# Side-chain swaps in a nanobody against a Bacillales DUF4259 protein

The target is a DUF4259 domain-containing protein from Bacillales: MGTWGTDLWEDDFSCDVQEDWNHFMDEGMAPEKATQLILNEWLVELDDYDDDEERQPYEALLYIAVAALQLENEALQNTVKNKAIQLIDAGGDLPLWEDGDPADYEKRKKVLADFRSQLEKAKAN

The starting binder is a nanobody (VHH) of 121 residues: EVQLVESGGGLVQPGGSLRLSCAASGFTFNPVFNIGWVRRAPGKGEELVAYLRYLIGLTDYADSVKGRFTISADISKNTAYLQMNSLRVEDTAVYYCAKRRPGSRYYFDHWGQGTLVTVSS

Predicted complex (target, then binder):
């Protein structure tokens, strides 16, 4: 996974999801429909990973990205919120940071904790 | 077994056109995956010449081929394409179709065997 920082939008994976989302918003698609399309297609792509240990951190990245995009558009769904929190609590994408700089691991851990708190307080439907 | 198989290469005169194909087997092209065409000229490194995000129709091209090459895909045929127009001698290379998983760096994880394109008088 290509990264240039530890914040939510500083990796190739999340930016690819955001690019798809922004395209659908530009076409006038409802956030709920964009969510369904992104999750349906991206989860199929994640099934190409050979095992659950490799897949699970990317599943967390996917739901974190979708939850953040929904939140930015005042369209957070309870199902997405609850799944993102569940995946963060299970470790999130932290396994992808374990082989790098320990300082970046700790920064990412704080980013996930802060985002989890933001989600917990956010209104969802 | 996951495989990408290129076809459509050959000898062509400058100014000519070729259409390369890349057929997938052992997996189905997924609309969210990234696909590219990479070329390797004799004695040179690899150059990403065309790149497609199929779901949103986003394409990107190397400056050296912009306006002359067009990448596309047909999911129903499990095939990606590179249309090459106005070919030049410097386009001579082995062309590879490559698939990148989301979250990979600029390294592709599946490659075809390559197809040779020779542009010569």
């Amino acid at each position: 996974m290509g990264t240039w920082g530890t914040d939510l939008w500083e990796d190739d994976f999340s930016c690819d999801v955001q690019e798809d989302w922004n395209h659908f918003m530009d076409e006038g698609m409802a956030p709920e429909k964009a969510t369904q399309l992104i999750l349906n297609e991206w989860l199929v792509e994640l099934d190409d990973y050979d095992d659950d240990e490799e897949r699970q951190p990317y599943e967390a990245l996917l739901y974190i990205a979708v939850a953040a995009l929904q939140l930015e558009n005042e369209a957070l769904q309870n199902t997405v919120k609850n799944k993102a929190i569940q995946l963060i609590d299970a470790g999130g994408d932290l396994p992808l940071w374990e082989d790098g700089d320990p300082a970046d691991y700790e920064k990412r851990k704080k980013v996930l904790a802060d985002f989890r708190s933001q989600l917990e307080k956010a209104k969802a439907n | 077994e996951v495989q990408l198989v290129e076809s459509g290469g050959g000898l062509v005169q400058p100014g000519g056109s070729l259409r390369l194909s890349c057929a997938a087997s052992g997996f189905t092209f997924n609309p969210v995956f990234n696909i590219g065409w990479v070329r390797r000229a004799p004695g040179k490194g690899e150059e990403l010449v065309a790149y497609l995000r199929y779901l949103i129709g986003l394409t990107d091209y190397a400056d050296s081929v912009k306006g002359r090459f067009t990448i596309s895909a047909d999911i129903s045929k499990n095939t990606a394409y590179l249309q090459m127009n106005s070919l030049r001698v410097e386009d001579t290379a082995v062309y590879y179709c490559a698939k990148r998983r989301p979250g990979s760096r600029y390294y592709f994880d599946h490659w075809g065997q390559g197809t040779l394109v020779t542009v010569s008088s």

The target site is mostly helical and strongly acidic. The carboxylates of D12, D16, E19, D20, E41, E45, D47 and D48 lie among F13, H23, F24, L37, W42 and V44, with Y49 on an adjoining loop. Numbering is sequential along each chain and follows no antibody scheme.

All structures and binding effects described here are inferred by computation, not observed in experiments. Each variant swaps residues in the binder's recognition loops (CDR1 to CDR3) and is compared with the current lead. Initially this is the starting nanobody, which cannot be placed reliably on the target.

## 1. R53->N/G103->Y

Once R53->N/G103->Y is made, the predicted interaction with the target is undermined. CDR2 loses a positive charge, and a flexible CDR3 glycine becomes a bulky aromatic. Either could be costly, but neither design has a dependable pose from which to judge. The swaps are dropped.

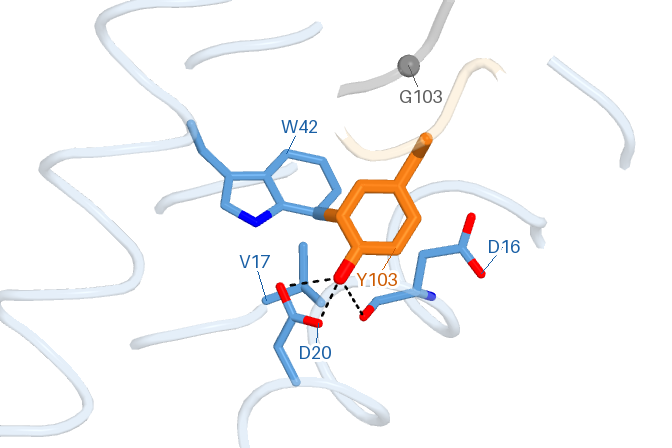
G103->Y near target D16, V17, D20 and W42, with the old binder laid onto the new pose (old side chain gray, new orange, target residues blue). Only one of the repeated predictions is pictured each time, with dashes for its possible hydrogen bonds; the text counts only contacts that most of the models share.

## 2. F33->S/I56->K

F33->S/I56->K, applied to the starting nanobody, is predicted to yield a looser binder. Hydrophobic side chains in CDR1 and CDR2 give way to a small hydroxyl and a long cation. With placement still uncertain, no contacts explain the decline, and the lead stands.

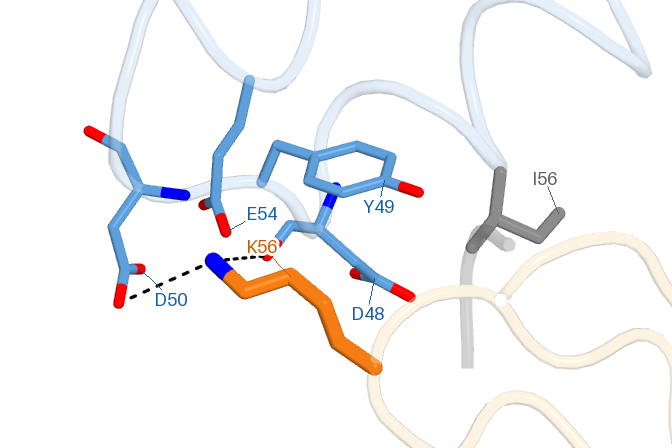
I56->K near target D48, Y49, D50 and E54, with the old binder laid onto the new pose.

## 3. L58->S

It seems that L58->S, when placed in the current lead, is inconsequential for predicted binding. This CDR2 position appears to tolerate a small polar residue in place of leucine, although the binding geometry remains unresolved. L58 is retained.

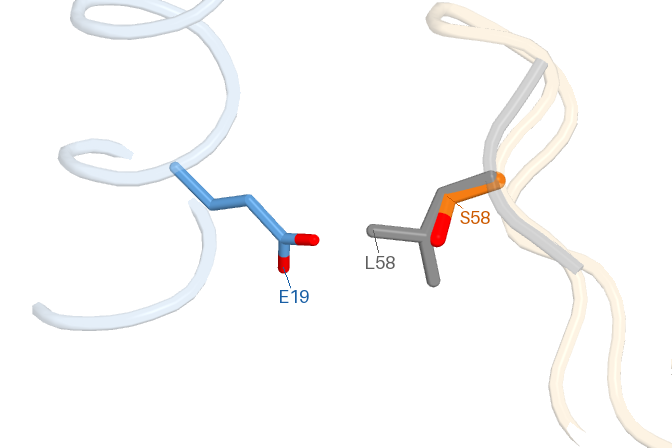
L58->S beside target E19.

## 4. R53->L/R105->N

For R53->L/R105->N, the predicted outcome is a loss of affinity. Removing arginines from CDR2 and CDR3 plausibly weakens attraction to an acidic target, but no trustworthy pose is available to check this. Both arginines stay.

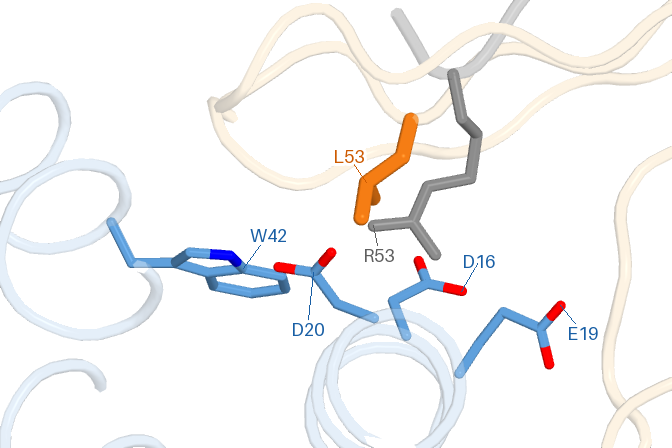
R53->L among target D16, E19, D20 and W42.

## 5. I56->N/R100->Y

Once I56->N/R100->Y is made, the modelled interaction weakens. CDR2 gains a polar amide, while CDR3 exchanges a cation for an aromatic ring. Lost charge may again matter, but the complex is too uncertain to assign contacts. The variant is discarded.

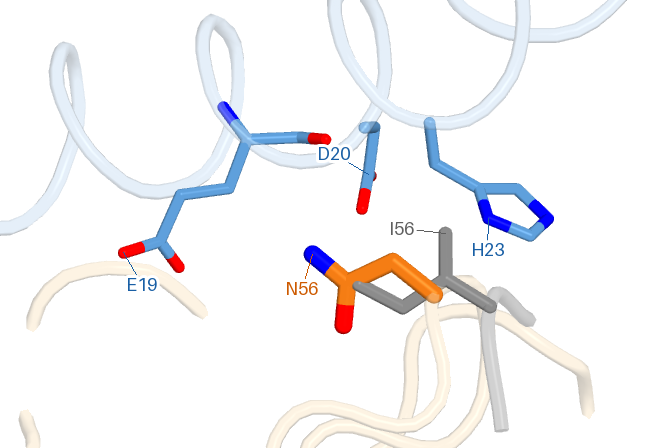
I56->N beside target E19, D20 and H23.

## 6. T28->K/F29->S

T28->K/F29->S, applied to CDR1, yields what is predicted to be a tighter binder, now with a well-defined pose. K28 rests against target D47 and hydrogen-bonds to that residue's backbone. S29 lies against target V44 and E45, while its hydroxyl and the backbones of both new residues hydrogen-bond to target D48.

A small hydrogen-bond donor probably suits this carboxylate better than a phenyl ring does, though the paired swaps share the credit. The variant becomes the current lead.

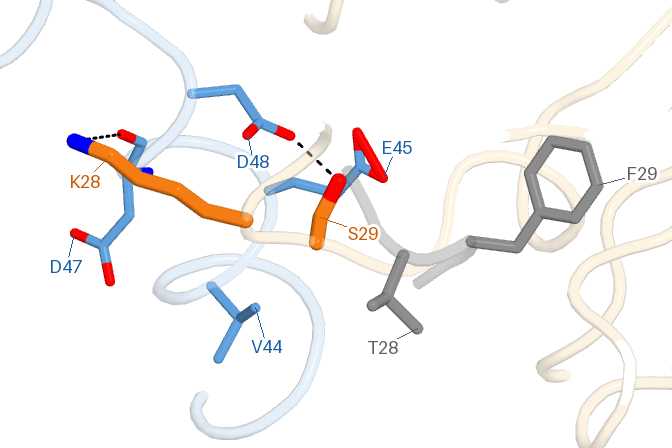
T28->K/F29->S near target V44, E45, D47 and D48, with the old binder laid onto the new pose.

## 7. K28->T/F33->H

Placed in the current lead, K28->T/F33->H seems to make little difference to predicted binding. T28 loses the bond to the backbone of target D47 but preserves the packing there and its own backbone bond to D48. Further along CDR1, H33 touches target E41 as phenylalanine does and adds a hydrogen bond. Lysine may be dispensable, or the effects may cancel. Neither swap is kept.

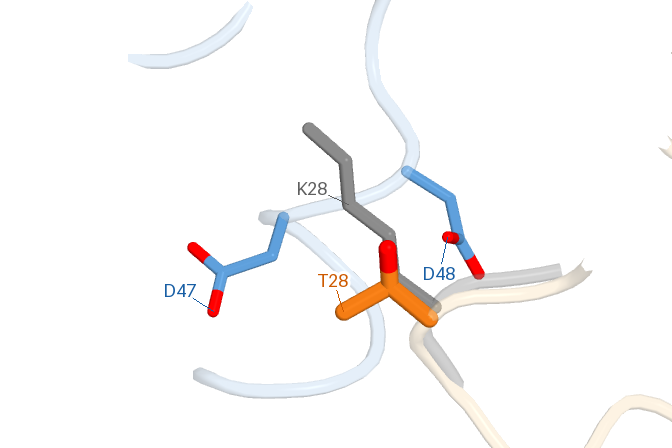
K28->T beside target D47 and D48.

## 8. S29->F/R105->G

For S29->F/R105->G, the prediction is reduced affinity, and the pose becomes unreliable. Phenylalanine lacks the hydroxyl that S29 offers target D48 and may crowd V44 and E45. Since binder R105 only grazes target D12, position 29 is the likelier cause, although it is not isolated here. The lead is unchanged.

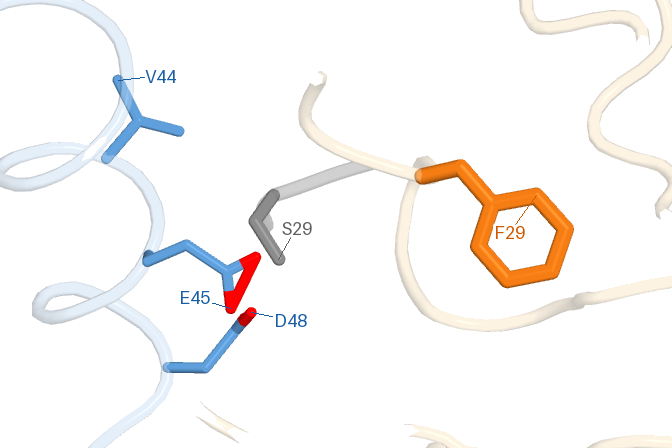
S29->F near target V44, E45 and D48, with the variant laid onto the earlier design's pose.

## 9. R105->L

Once R105->L is made, the predicted interaction remains about as in the current lead. The arginine's marginal contact with target D12 disappears, and leucine finds no lasting partner. This CDR3 charge apparently contributes little, even against an acidic surface. The swap is not adopted.

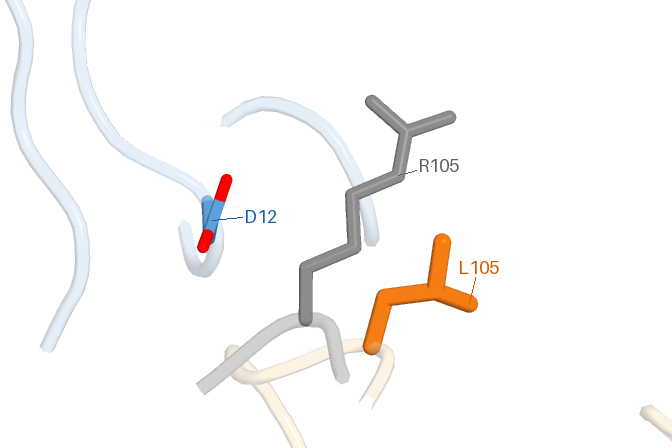
R105->L beside target D12.

## 10. I56->T/R105->G

Applied to the current lead, I56->T/R105->G yields tighter computed binding. T56 preserves isoleucine's packing against target D20, H23 and F24, with a hydroxyl that may better suit this partly polar patch. The G105 backbone hydrogen-bonds to target D12.

Elsewhere, the backbone of binder N30 bonds to target E45, and binder F33 gains contact with W42 and E45, while binder R101 loses a salt bridge to target E54. Neither swap can be credited alone, and both are carried forward.

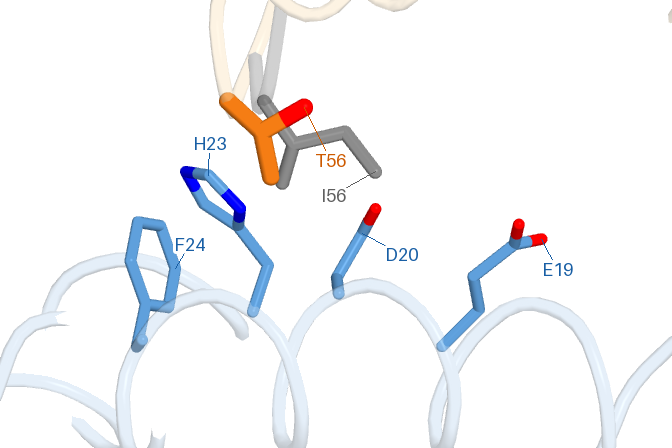
I56->T among target E19, D20, H23 and F24.

## 11. G105->Y

It seems that G105->Y is neutral for predicted binding. Tyrosine makes no persistent contact, and the bond to target D12 is lost, as are the recently gained contacts of binder N30 and F33. Instead, binder N34 hydrogen-bonds to target E45, and the T56 backbone to target H23. These exchanges may balance, and glycine appears inessential here. The lead keeps G105.

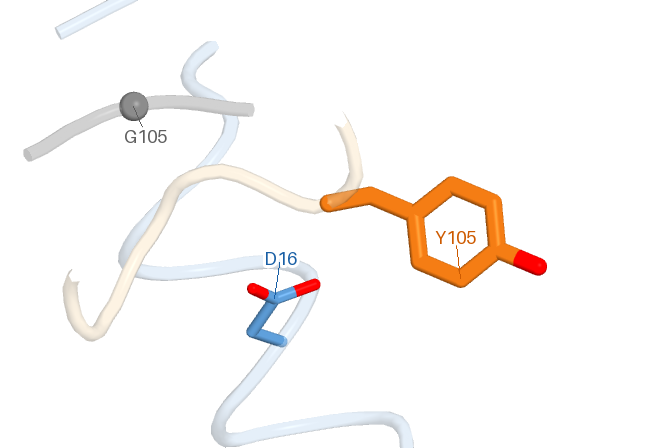
G105->Y near target D16, with the old binder laid onto the new pose.

## 12. F33->R

For F33->R, the predicted outcome is a large gain of affinity. Phenylalanine lies against target E41, W42 and E45, whereas arginine concentrates on E41, packing against it and forming a salt bridge. A long cationic side chain thus seems worth more here than broader aromatic contact.

Other changes may contribute: binder G103 gains a backbone-to-backbone hydrogen bond with target F13. Meanwhile, binder N30 releases target E45, and binder R53 loses its links to target D16 and E19. This variant becomes the current lead.

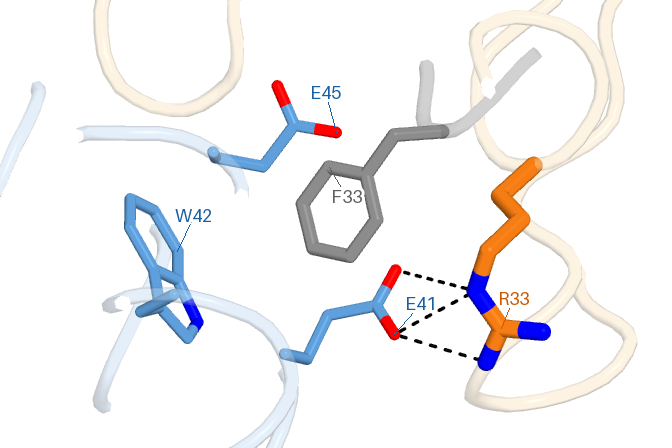
F33->R beside target E41, W42 and E45.

## 13. T56->S/S104->R

Once T56->S/S104->R is made, the predicted interaction is severely undermined. Lacking threonine's methyl group, S56 keeps its packing and backbone bond with target H23 but loses contact with D20. In CDR3, S104 only brushes target D12 and D16, whereas R104 forms a salt bridge with target E54. Binder R53 also gains contact with target W42.

Lost packing or added bulk may be responsible, but the contacts do not explain so large a decline. Both swaps are rejected.

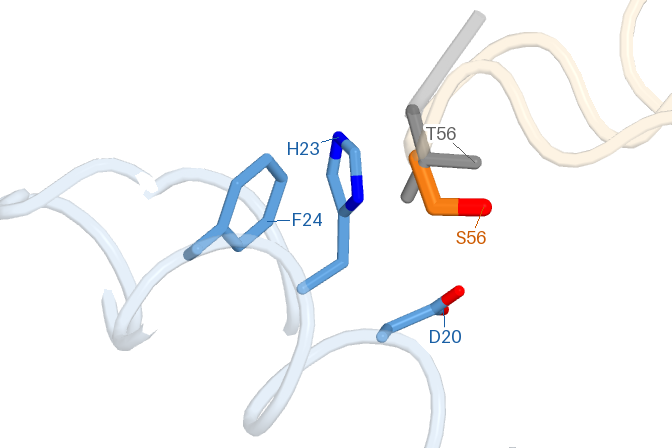
T56->S beside target D20, H23 and F24.

## 14. R33->K/G103->H

R33->K/G103->H, applied to this binder, is expected to yield a much looser complex. Lysine preserves the packing and salt bridge with target E41. H103 settles against target F13, Y49 and Y58 and hydrogen-bonds to Y49, but glycine's backbone bonds to F13 and D16 vanish. Binder K99 shifts its salt bridge from target E45 to D48, and binder K28 leaves target D47.

The histidine may prevent close backbone approach, although a cost from lysine cannot be excluded. The lead stands.

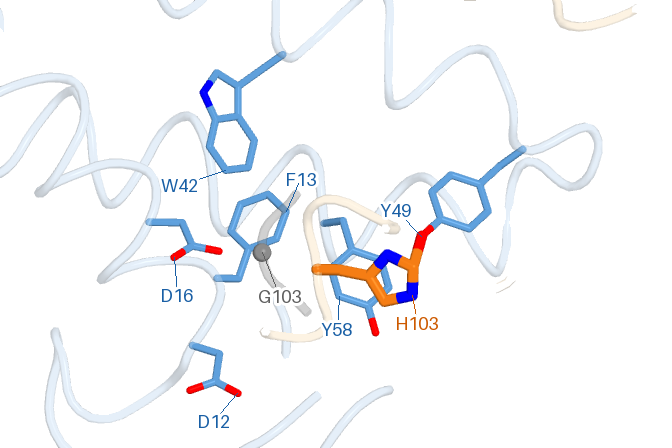
G103->H among target D12, F13, D16, W42, Y49 and Y58.

## 15. R33->I

It seems that R33->I, when placed in the current lead, is strongly unfavorable to predicted binding. The shorter, uncharged isoleucine loses both the salt bridge and the packing with target E41 and finds no stable replacement. This single swap supports the inference that position 33 needs reach and complementary charge. R33 is retained.

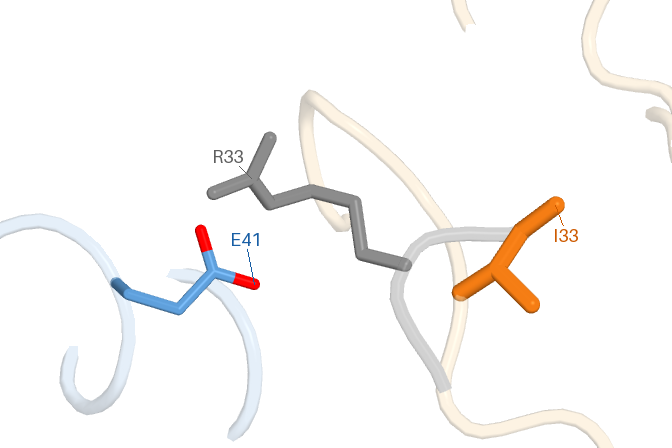
R33->I beside target E41.

## 16. S29->N/T56->N

For S29->N/T56->N, the computed outcome is a loss of affinity. N29 hydrogen-bonds to target E45 and D48 but gives up serine's V44 packing and backbone bond to D48. N56 maintains the contacts with target H23 and trades packing against D20 for a hydrogen bond.

Binder K28 loses its hold on target D47 and D48. Binder K99 gains a salt bridge to D48, but binder D109 brings a like charge close to that carboxylate. The new polar contacts apparently fail to offset this disturbance, and neither swap is kept.

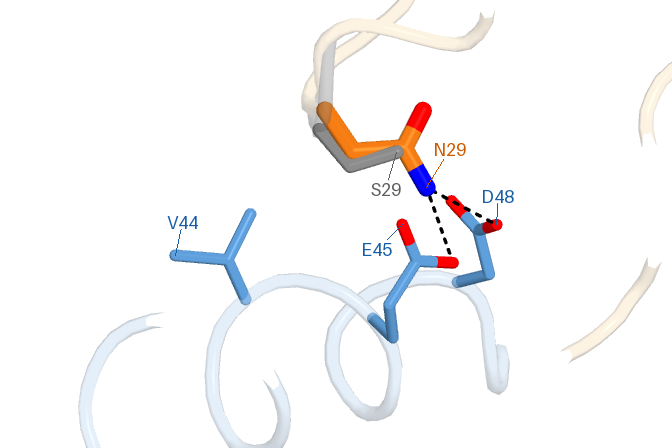
S29->N beside target V44, E45 and D48.

## 17. S29->F/R33->I

Once S29->F/R33->I is made, the modelled interaction is greatly weakened, and the binder can no longer be placed with confidence. CDR1 loses both the hydroxyl that engages target D48 and the cation that pairs with target E41. Because R33->I alone still gives a defined pose, phenylalanine at 29 is the probable reason for its loss. The variant is discarded.

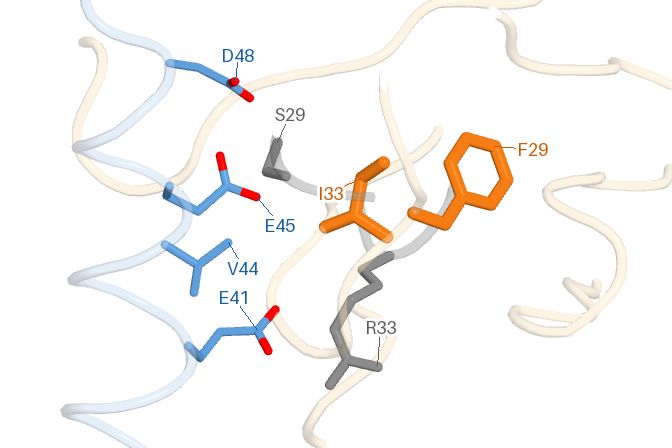
S29->F/R33->I near target E41, V44, E45 and D48, with the variant laid onto the earlier design's pose.

## The final design and the target's preferences

The best design is variant 12, which carries T28->K/F29->S/F33->R/I56->T/R105->G. It has a confidently modelled interface and is predicted to bind far better than the starting nanobody.

Its sequence is: EVQLVESGGGLVQPGGSLRLSCAASGFKSNPVRNIGWVRRAPGKGEELVAYLRYLTGLTDYADSVKGRFTISADISKNTAYLQMNSLRVEDTAVYYCAKRRPGSGYYFDHWGQGTLVTVSS

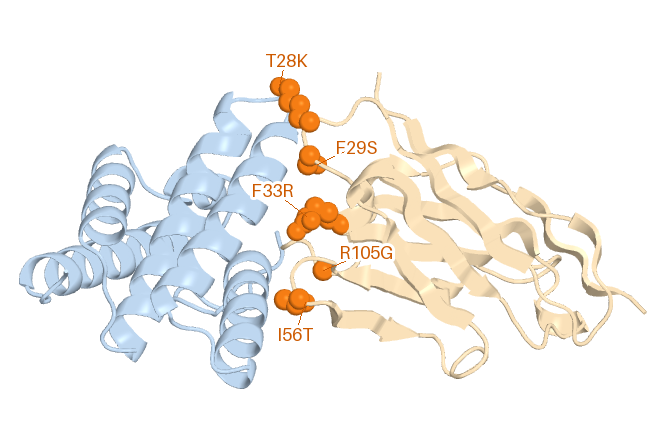
The whole final complex, with the target pale blue, the binder pale orange and side chains that differ from the start as orange spheres.

The predictions favor a binder that pairs well-placed cations with the target's carboxylates. The clearest case is binder R33 against target E41. Binder R53, K99 and R100 form further salt bridges with target D20, E45 and D16, respectively, though none is tested alone.

Small residues appear to be favored where the binder's backbone meets the target: serine at 29, beside K28, for target D48, and glycine at 103 for target F13 and D16. Threonine at 56 fits against target D20 and H23. These preferences rest on paired swaps. Packing completes the interface, with binder L55 against target D20, F24 and E41, binder R101 against Y49, and binder P102 against W42 and E45.

The predictions argue against isoleucine at 33 and, less directly, against bulk at 29 or 103 and serine or asparagine at 56. Positive charge alone is not enough: position 105 tolerates quite different side chains, and the variant with arginine at 104 fares poorly despite a new salt bridge. The favored binder places its charges where they leave close packing and backbone hydrogen bonds intact.